Scientist: The target is a DUF6455 family protein from Paracoccaceae, possibly one domain of it. Its site is a mostly helical surface with both hydrophobic and polar side chains.

The target sequence is: MTHPLGDIRHHFMLSQSMAKVIGADLAHAVHEGRLSQQDWSDAVTRCRGCDWAQACEDWLVAQGEADAAAPATCANAALFRRLAS

The starting minibinder is: DEEEEEEEEEEILEFFEKMVKKVVRKLRANGHPEAAKEAKDMIKDVIASFIKSRVKKMKKTKNKEERKEIRELIRADIKFFGGFMIKLFLNQ

A model of the two together, with the target as the first chain:
């Protein structure tokens, strides 16, 4: 049986926190045209499909500063890596 | 000048509220009234915080030309969030 996607608000906040920890400046990417409305919407939806939300949140809490490497389990790791470059 | 800064903030807030109404109307018109309510709540609880932070930075900027540029970026951010929210909630 398929479960509903995770909460939109929760996963928006998780994806924002992940971007910040990795050093991917989402606002800057938007202003440069590197992240569209659809791109950001898709990223949040991918995060909502992730089964690791609690572990992700715990990992994010453990990080103190930016410039951590994205965990391999993050559904948006490739995106954030691209935006951080 | 505090009065000028308050007027600039008020104009941004009015533009923000127009964006909220547009998002709600768009989602309802697409047959998603429950999503429209959720989007409205999220915008007011989360996105407003992001915009208020940018307004605070604007109000700390004394150079009038730089402040105008920040205001224009804030308006662009508001438009961006509106479209993003519509797309996000239509994917439900």
């Amino acid at each position: 049986m398929t479960h509903p996607l995770g909460d939109i608000r929760h996963h928006f906040m998780l994806s924002q926190s992940m971007a910040k920890v990795i050093g991917a400046d989402l606002a800057h990417a938007v202003h440069e045209g590197r992240l569209s409305q659809q791109d950001w919407s898709d990223a949040v939806t991918r995060c909502r499909g992730c089964d690791w939300a609690q572990a992700c949140e715990d990992w994010l809490v453990a990080q103190g500063e930016a410039d951590a490497a994205a965990p391999a389990t993050c559904a948006n790791a490739a995106l954030f890596r691209r935006l951080a470059s | 000048d505090e009065e000028e800064e308050e007027e600039e903030e008020e104009e941004i807030l009015e533009f923000f509220e127009k964006m909220v109404k547009k998002v709600v109307r768009k989602l309802r018109a697409n047959g998603h009234p429950e999503a429209a309510k959720e989007a409205k709540d999220m915008i007011k609880d989360v996105i407003a915080s992001f915009i208020k932070s940018r307004v605070k930075k604007m109000k700390k900027t004394k150079n009038k030309e730089e402040r105008k540029e920040i205001r224009e970026l804030i308006r662009a951010d508001i438009k961006f969030f509106g479209g993003f929210m519509i797309k996000l909630f239509l994917n439900q």

How do they meet?

Colleague: Structures and binding outcomes here are all computed predictions, not measurements. The binder's helix 2 lies against target I8, R9, F12 and Q16, while helix 3 covers target I8, F12 and the stretch from V30 to V44. Each variant is built on and compared with the incumbent, the best design so far.

Scientist: What does E65K do in the binder's helix 3?

Colleague: Predicted affinity is about unchanged, so it is not kept. Neither glutamate nor lysine steadily touches the target, which probably explains why reversing the charge matters little.

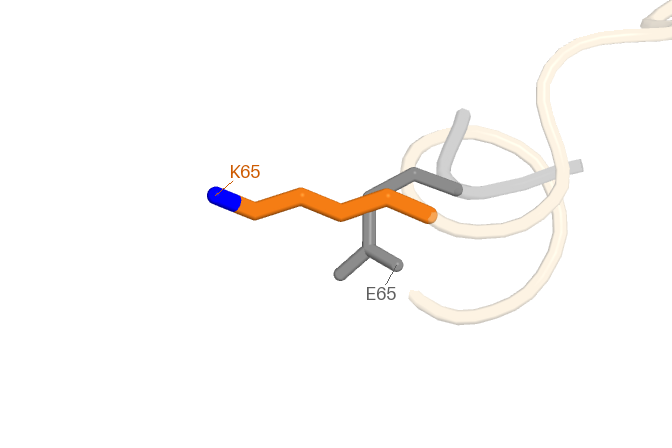
Binder change E65K, with the old side chain gray and the new orange; target residues, blue in close-ups, are too distant to appear. Dashes in these pictures mark polar contacts in a single prediction; the text counts only contacts that most of the models share.

Scientist: And R54W in helix 2 with L88T in helix 3?

Colleague: That variant ranks lower and is dropped. Binder R54 only grazes target A27, whereas L88 rests on target I8, S41 and V44. Threonine may cover that patch poorly, but the variant cannot be placed reliably, so neither change can be singled out.

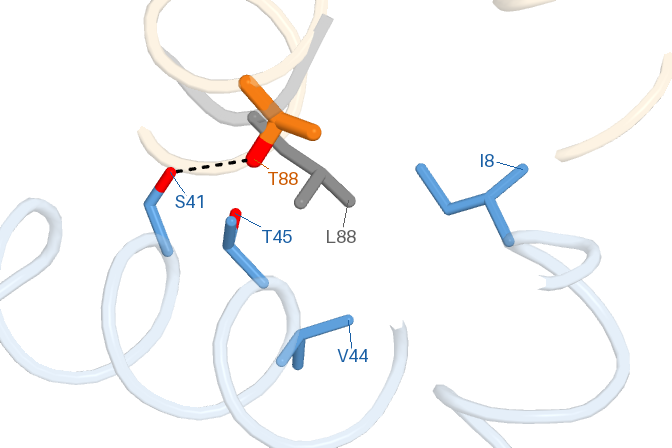
L88T beside target I8, S41, V44 and T45.

Scientist: What about K79T and F89I, both in helix 3?

Colleague: Together they are predicted to impair binding, and the incumbent stays. Either residue at 79 merely brushes target Q37. The F89 ring sits against target I8, which isoleucine hardly reaches, a plausible but unisolated cause.

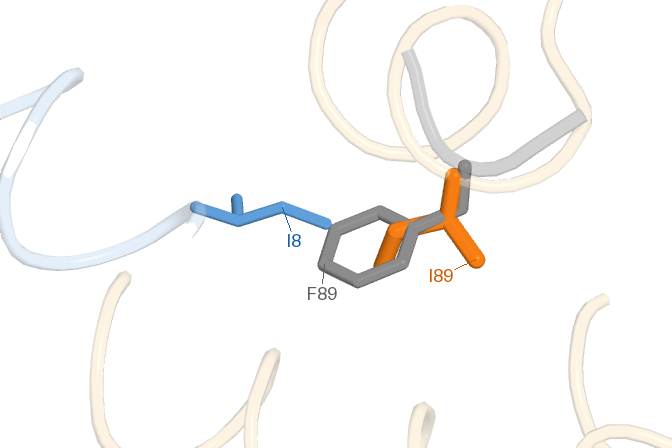
F89I beside target I8.

Scientist: How do F50I in helix 2 and D77N in helix 3 fare?

Colleague: Predicted affinity is higher, and both enter the incumbent. Isoleucine keeps the contact with target F12 but gives up Q16. Aspartate's hydrogen bond to target H31 gives way to one from asparagine to the backbone of target A27, with packing against A27 and V30. An amide can donate to a backbone carbonyl, which a charged carboxylate cannot. Binder L73 also gains target A27 and H28, though the credit belongs to the pair of changes.

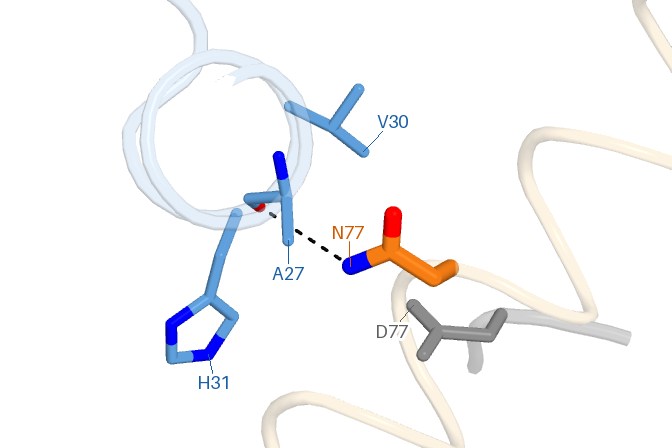
D77N beside target A27, V30 and H31.

Scientist: What happens with L88S alone?

Colleague: It ranks far lower, so leucine stays. Leucine covers target I8 and V44 and makes a backbone hydrogen bond with S41; serine scarcely meets I8. A small polar group probably leaves this hydrophobic patch uncovered.

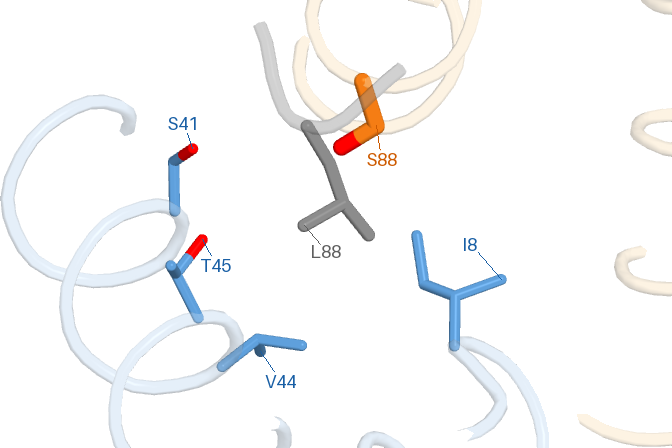
L88S beside target I8, S41, V44 and T45.

Scientist: And A76R in helix 3?

Colleague: Predicted affinity is much lower, and alanine remains. Both residues touch target H31, and arginine adds hydrogen bonds to its side chain and backbone. However, binder N77 loses target V30, and binder K87 loses its hydrogen bond to target Q37. The extra bulk may disturb how the helix sits.

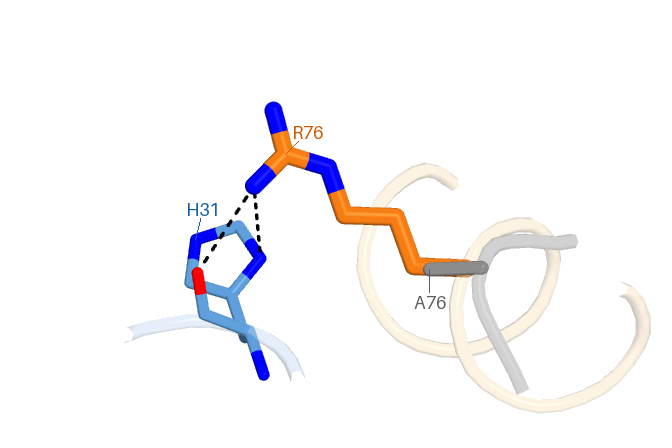
A76R beside target H31.

Scientist: What does F89A do?

Colleague: It is predicted to impair binding and is discarded. Phenylalanine reaches target I8, while alanine has no lasting target contact. Together with the isoleucine variant, this suggests that the position needs a large side chain.

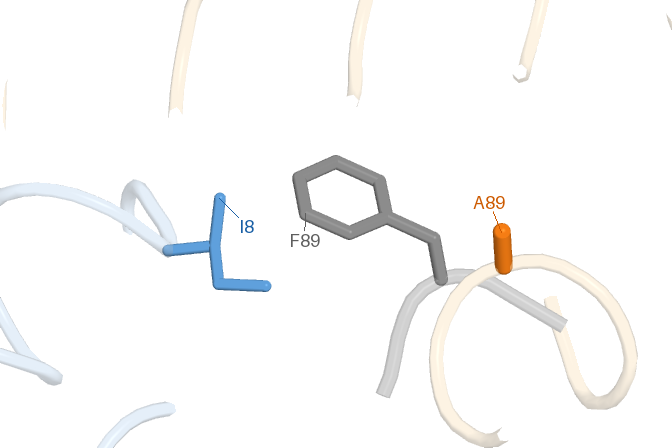
F89A beside target I8.

Scientist: How about R54F with F80Y in helix 3?

Colleague: The pair ranks far lower, so neither is kept. Position 54 trades a salt bridge with target D25 for contact with A27. Tyrosine retains F80's contacts with target V30, S36, Q37 and W40, loses L35, and hydrogen-bonds to the S36 backbone. Burying a hydroxyl may cost more than that bond returns, but the changes are not separated here.

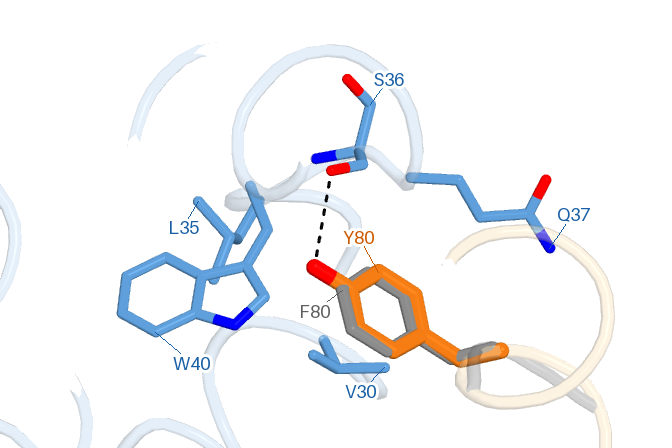
F80Y beside target V30, L35, S36, Q37 and W40.

Scientist: And G83D with L88M, both in helix 3?

Colleague: They rank about level with the incumbent, which stays. Glycine and aspartate alike only skim target Q37. Methionine keeps target I8 but loses V44 and the backbone bond with S41. Its long hydrophobic chain may be an adequate substitute for leucine.

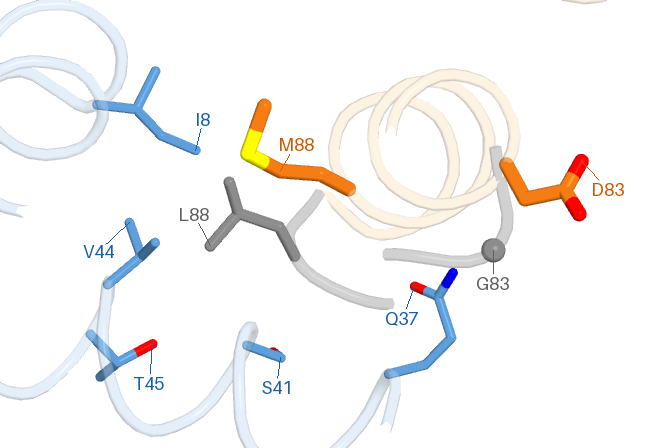
L88M and G83D beside target I8, Q37, S41, V44 and T45.

Scientist: What about L73I and N77H on that helix?

Colleague: Predicted affinity is lower, and both are dropped. Isoleucine touches target A27, H28 and H31 just as leucine does. Histidine still meets target A27 but lacks asparagine's backbone bond to it and the V30 contact, making that change the likelier cause.

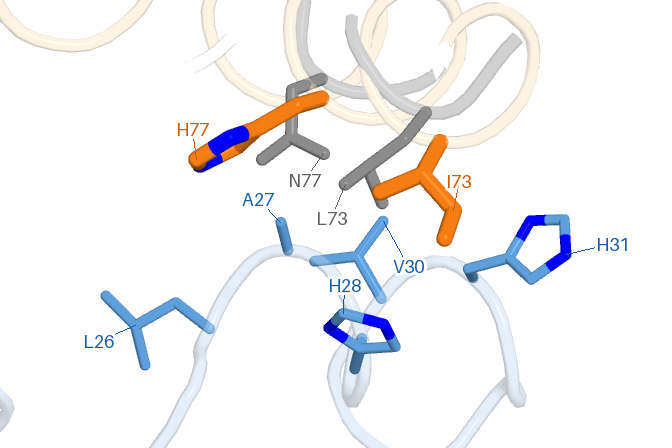
L73I and N77H beside target L26, A27, H28, V30 and H31.

Scientist: And N77V with K87Q, further along helix 3?

Colleague: This variant ranks lower and is set aside. Valine's side chain cannot hydrogen-bond to target A27, and it also loses V30. At 87, lysine's hydrogen bond to target Q37 is replaced by glutamine's bonds to Q38. Losing asparagine may again matter, although it is not isolated.

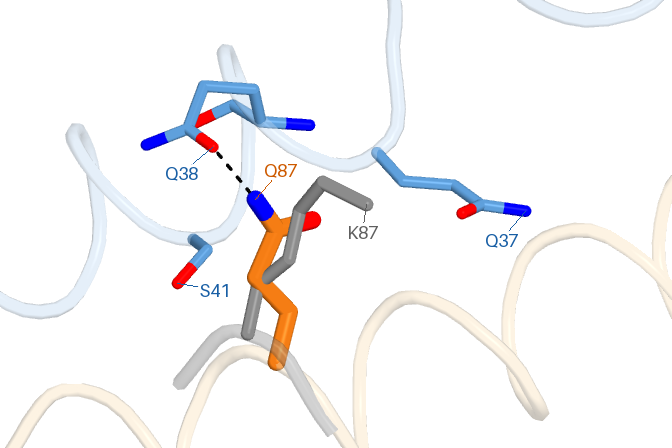
K87Q beside target Q37, Q38 and S41.

Scientist: What does F84L do in helix 3?

Colleague: It is predicted to improve binding and joins the incumbent. Leucine keeps target F12, W40 and S41 while giving up Q37 and V44. Elsewhere, binder F81 gains target Q16, and binder D41 forms a salt bridge with target R9, though some helix 2 packing is lost. A smaller hydrophobic group may let the helices settle better.

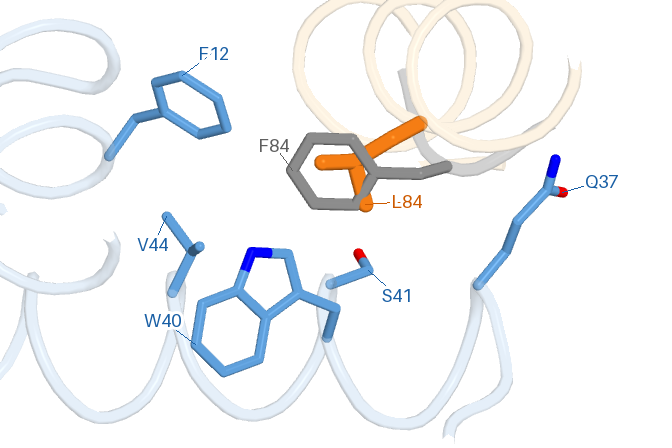
F84L beside target F12, Q37, W40, S41 and V44.

Scientist: How does R54Y fare?

Colleague: Predicted affinity holds about steady, so arginine stays. Tyrosine exchanges the salt bridge with target D25 for packing against A27 and H28 and a hydrogen bond to H28, apparently an even trade.

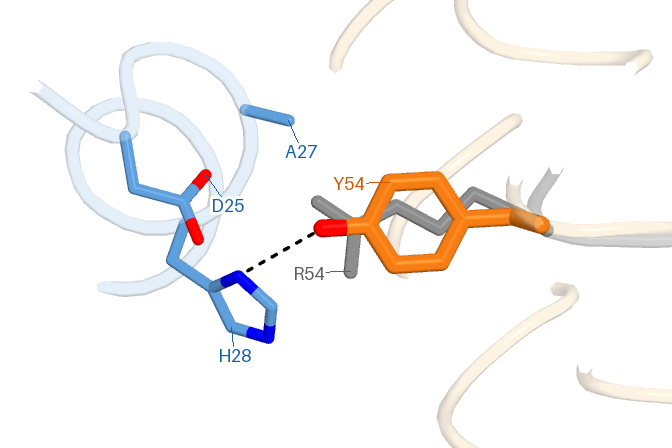
R54Y beside target D25, A27 and H28.

Scientist: And K87R?

Colleague: It ranks about the same and is not adopted. Both cations lie against target Q37 and S41 and hydrogen-bond to Q38. Arginine's added bond to Q37 brings no evident benefit.

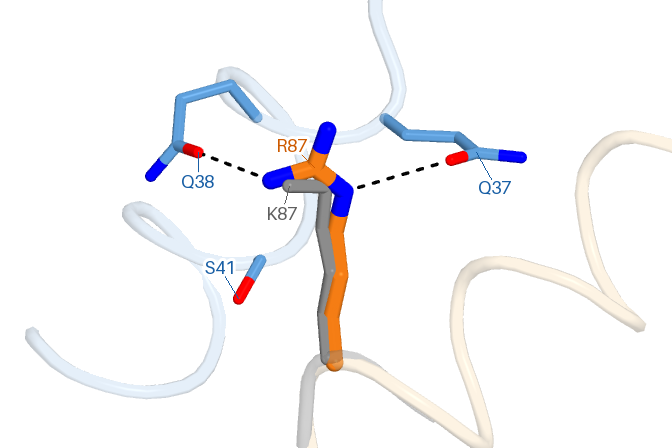
K87R beside target Q37, Q38 and S41.

Scientist: What about R54L with E69K in helix 3?

Colleague: Binding is predicted to be similar, and the incumbent stands. Leucine touches target A27 in place of the D25 salt bridge, while lysine loses glutamate's hydrogen bond to target H31 and only grazes it. Neither polar link seems essential. This tolerance at 54 also points toward F80Y as the cause of the earlier large drop.

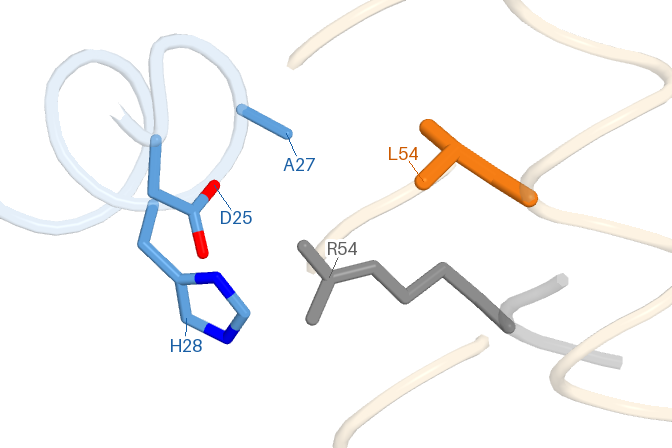
R54L beside target D25, A27 and H28.

Scientist: And L84V together with K87R?

Colleague: The variant ranks higher, and both changes are carried forward. Valine keeps target W40 and S41 and swaps F12 for Q37. Arginine keeps the hydrogen bond to target Q38 and adds packing there. Binder M42, V46 and I47 gain target I8, M13 and F12, respectively. Since K87R alone is neutral, the smaller valine probably drives the gain, perhaps with arginine's help.

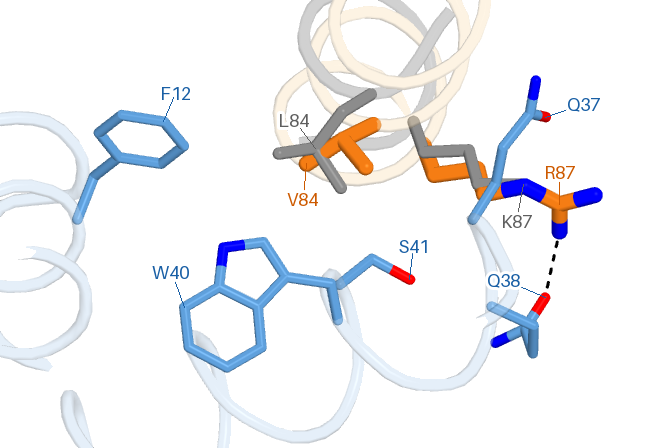
L84V and K87R beside target F12, Q37, Q38, W40 and S41.

Scientist: What do P33I in helix 2 and E72K in helix 3 do?

Colleague: They are predicted to impair binding and are rejected. Neither residue at 33 holds a target contact, and lysine loses only glutamate's glancing touch on target H31. Binder A76 loses target H31, and binder N77 loses target V30 and its bond to A27. The changed residues' own contacts do not explain this.

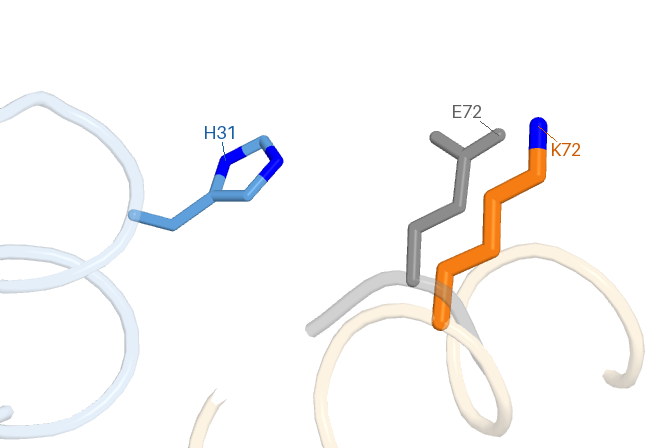
E72K beside target H31.

Scientist: Which design is best overall?

Colleague: The one carrying F50I, D77N, F84V and K87R, which ranks far higher than the start and has a confidently predicted interface.

Its sequence is: DEEEEEEEEEEILEFFEKMVKKVVRKLRANGHPEAAKEAKDMIKDVIASIIKSRVKKMKKTKNKEERKEIRELIRANIKFFGGVMIRLFLNQ

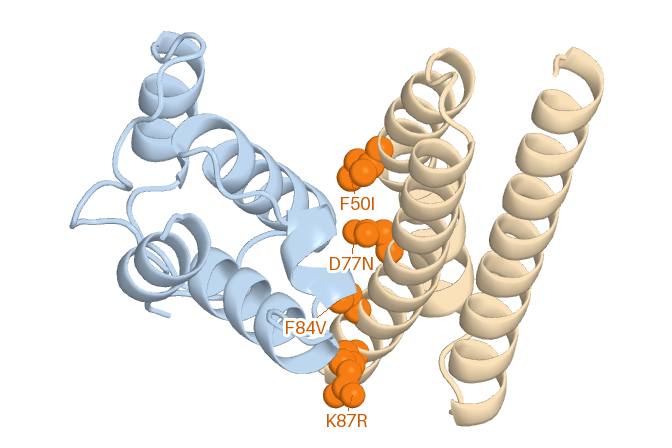
The final complex, with the target pale blue, the binder pale orange and side chains that differ from the start as orange spheres.

Scientist: So what does this target want from a binder?

Colleague: The predictions favor a hydrophobic face with carefully sized side chains. On helix 2, binder M42, V46 and I47 gather around target F12, while binder D45 pairs with target R9. On helix 3, they favor phenylalanine at 80 against target V30 and W40, and a compact aliphatic residue such as valine at 84. Target I8 is best covered by a long hydrophobic residue at binder 88 and phenylalanine at 89.

Around target A27 to H31, they favor binder L73, a small residue at 76, and asparagine at 77 for its bond to the target backbone, although its gain comes jointly with I50. Lysine or arginine suits binder 87 beside target Q37 and Q38, and position 54 is fairly permissive.

They disfavor small polar residues at 88, shrinking 89, arginine at 76 and, less certainly, tyrosine at 80 or replacing N77. Extra hydrogen bonds alone do not ensure higher predicted affinity.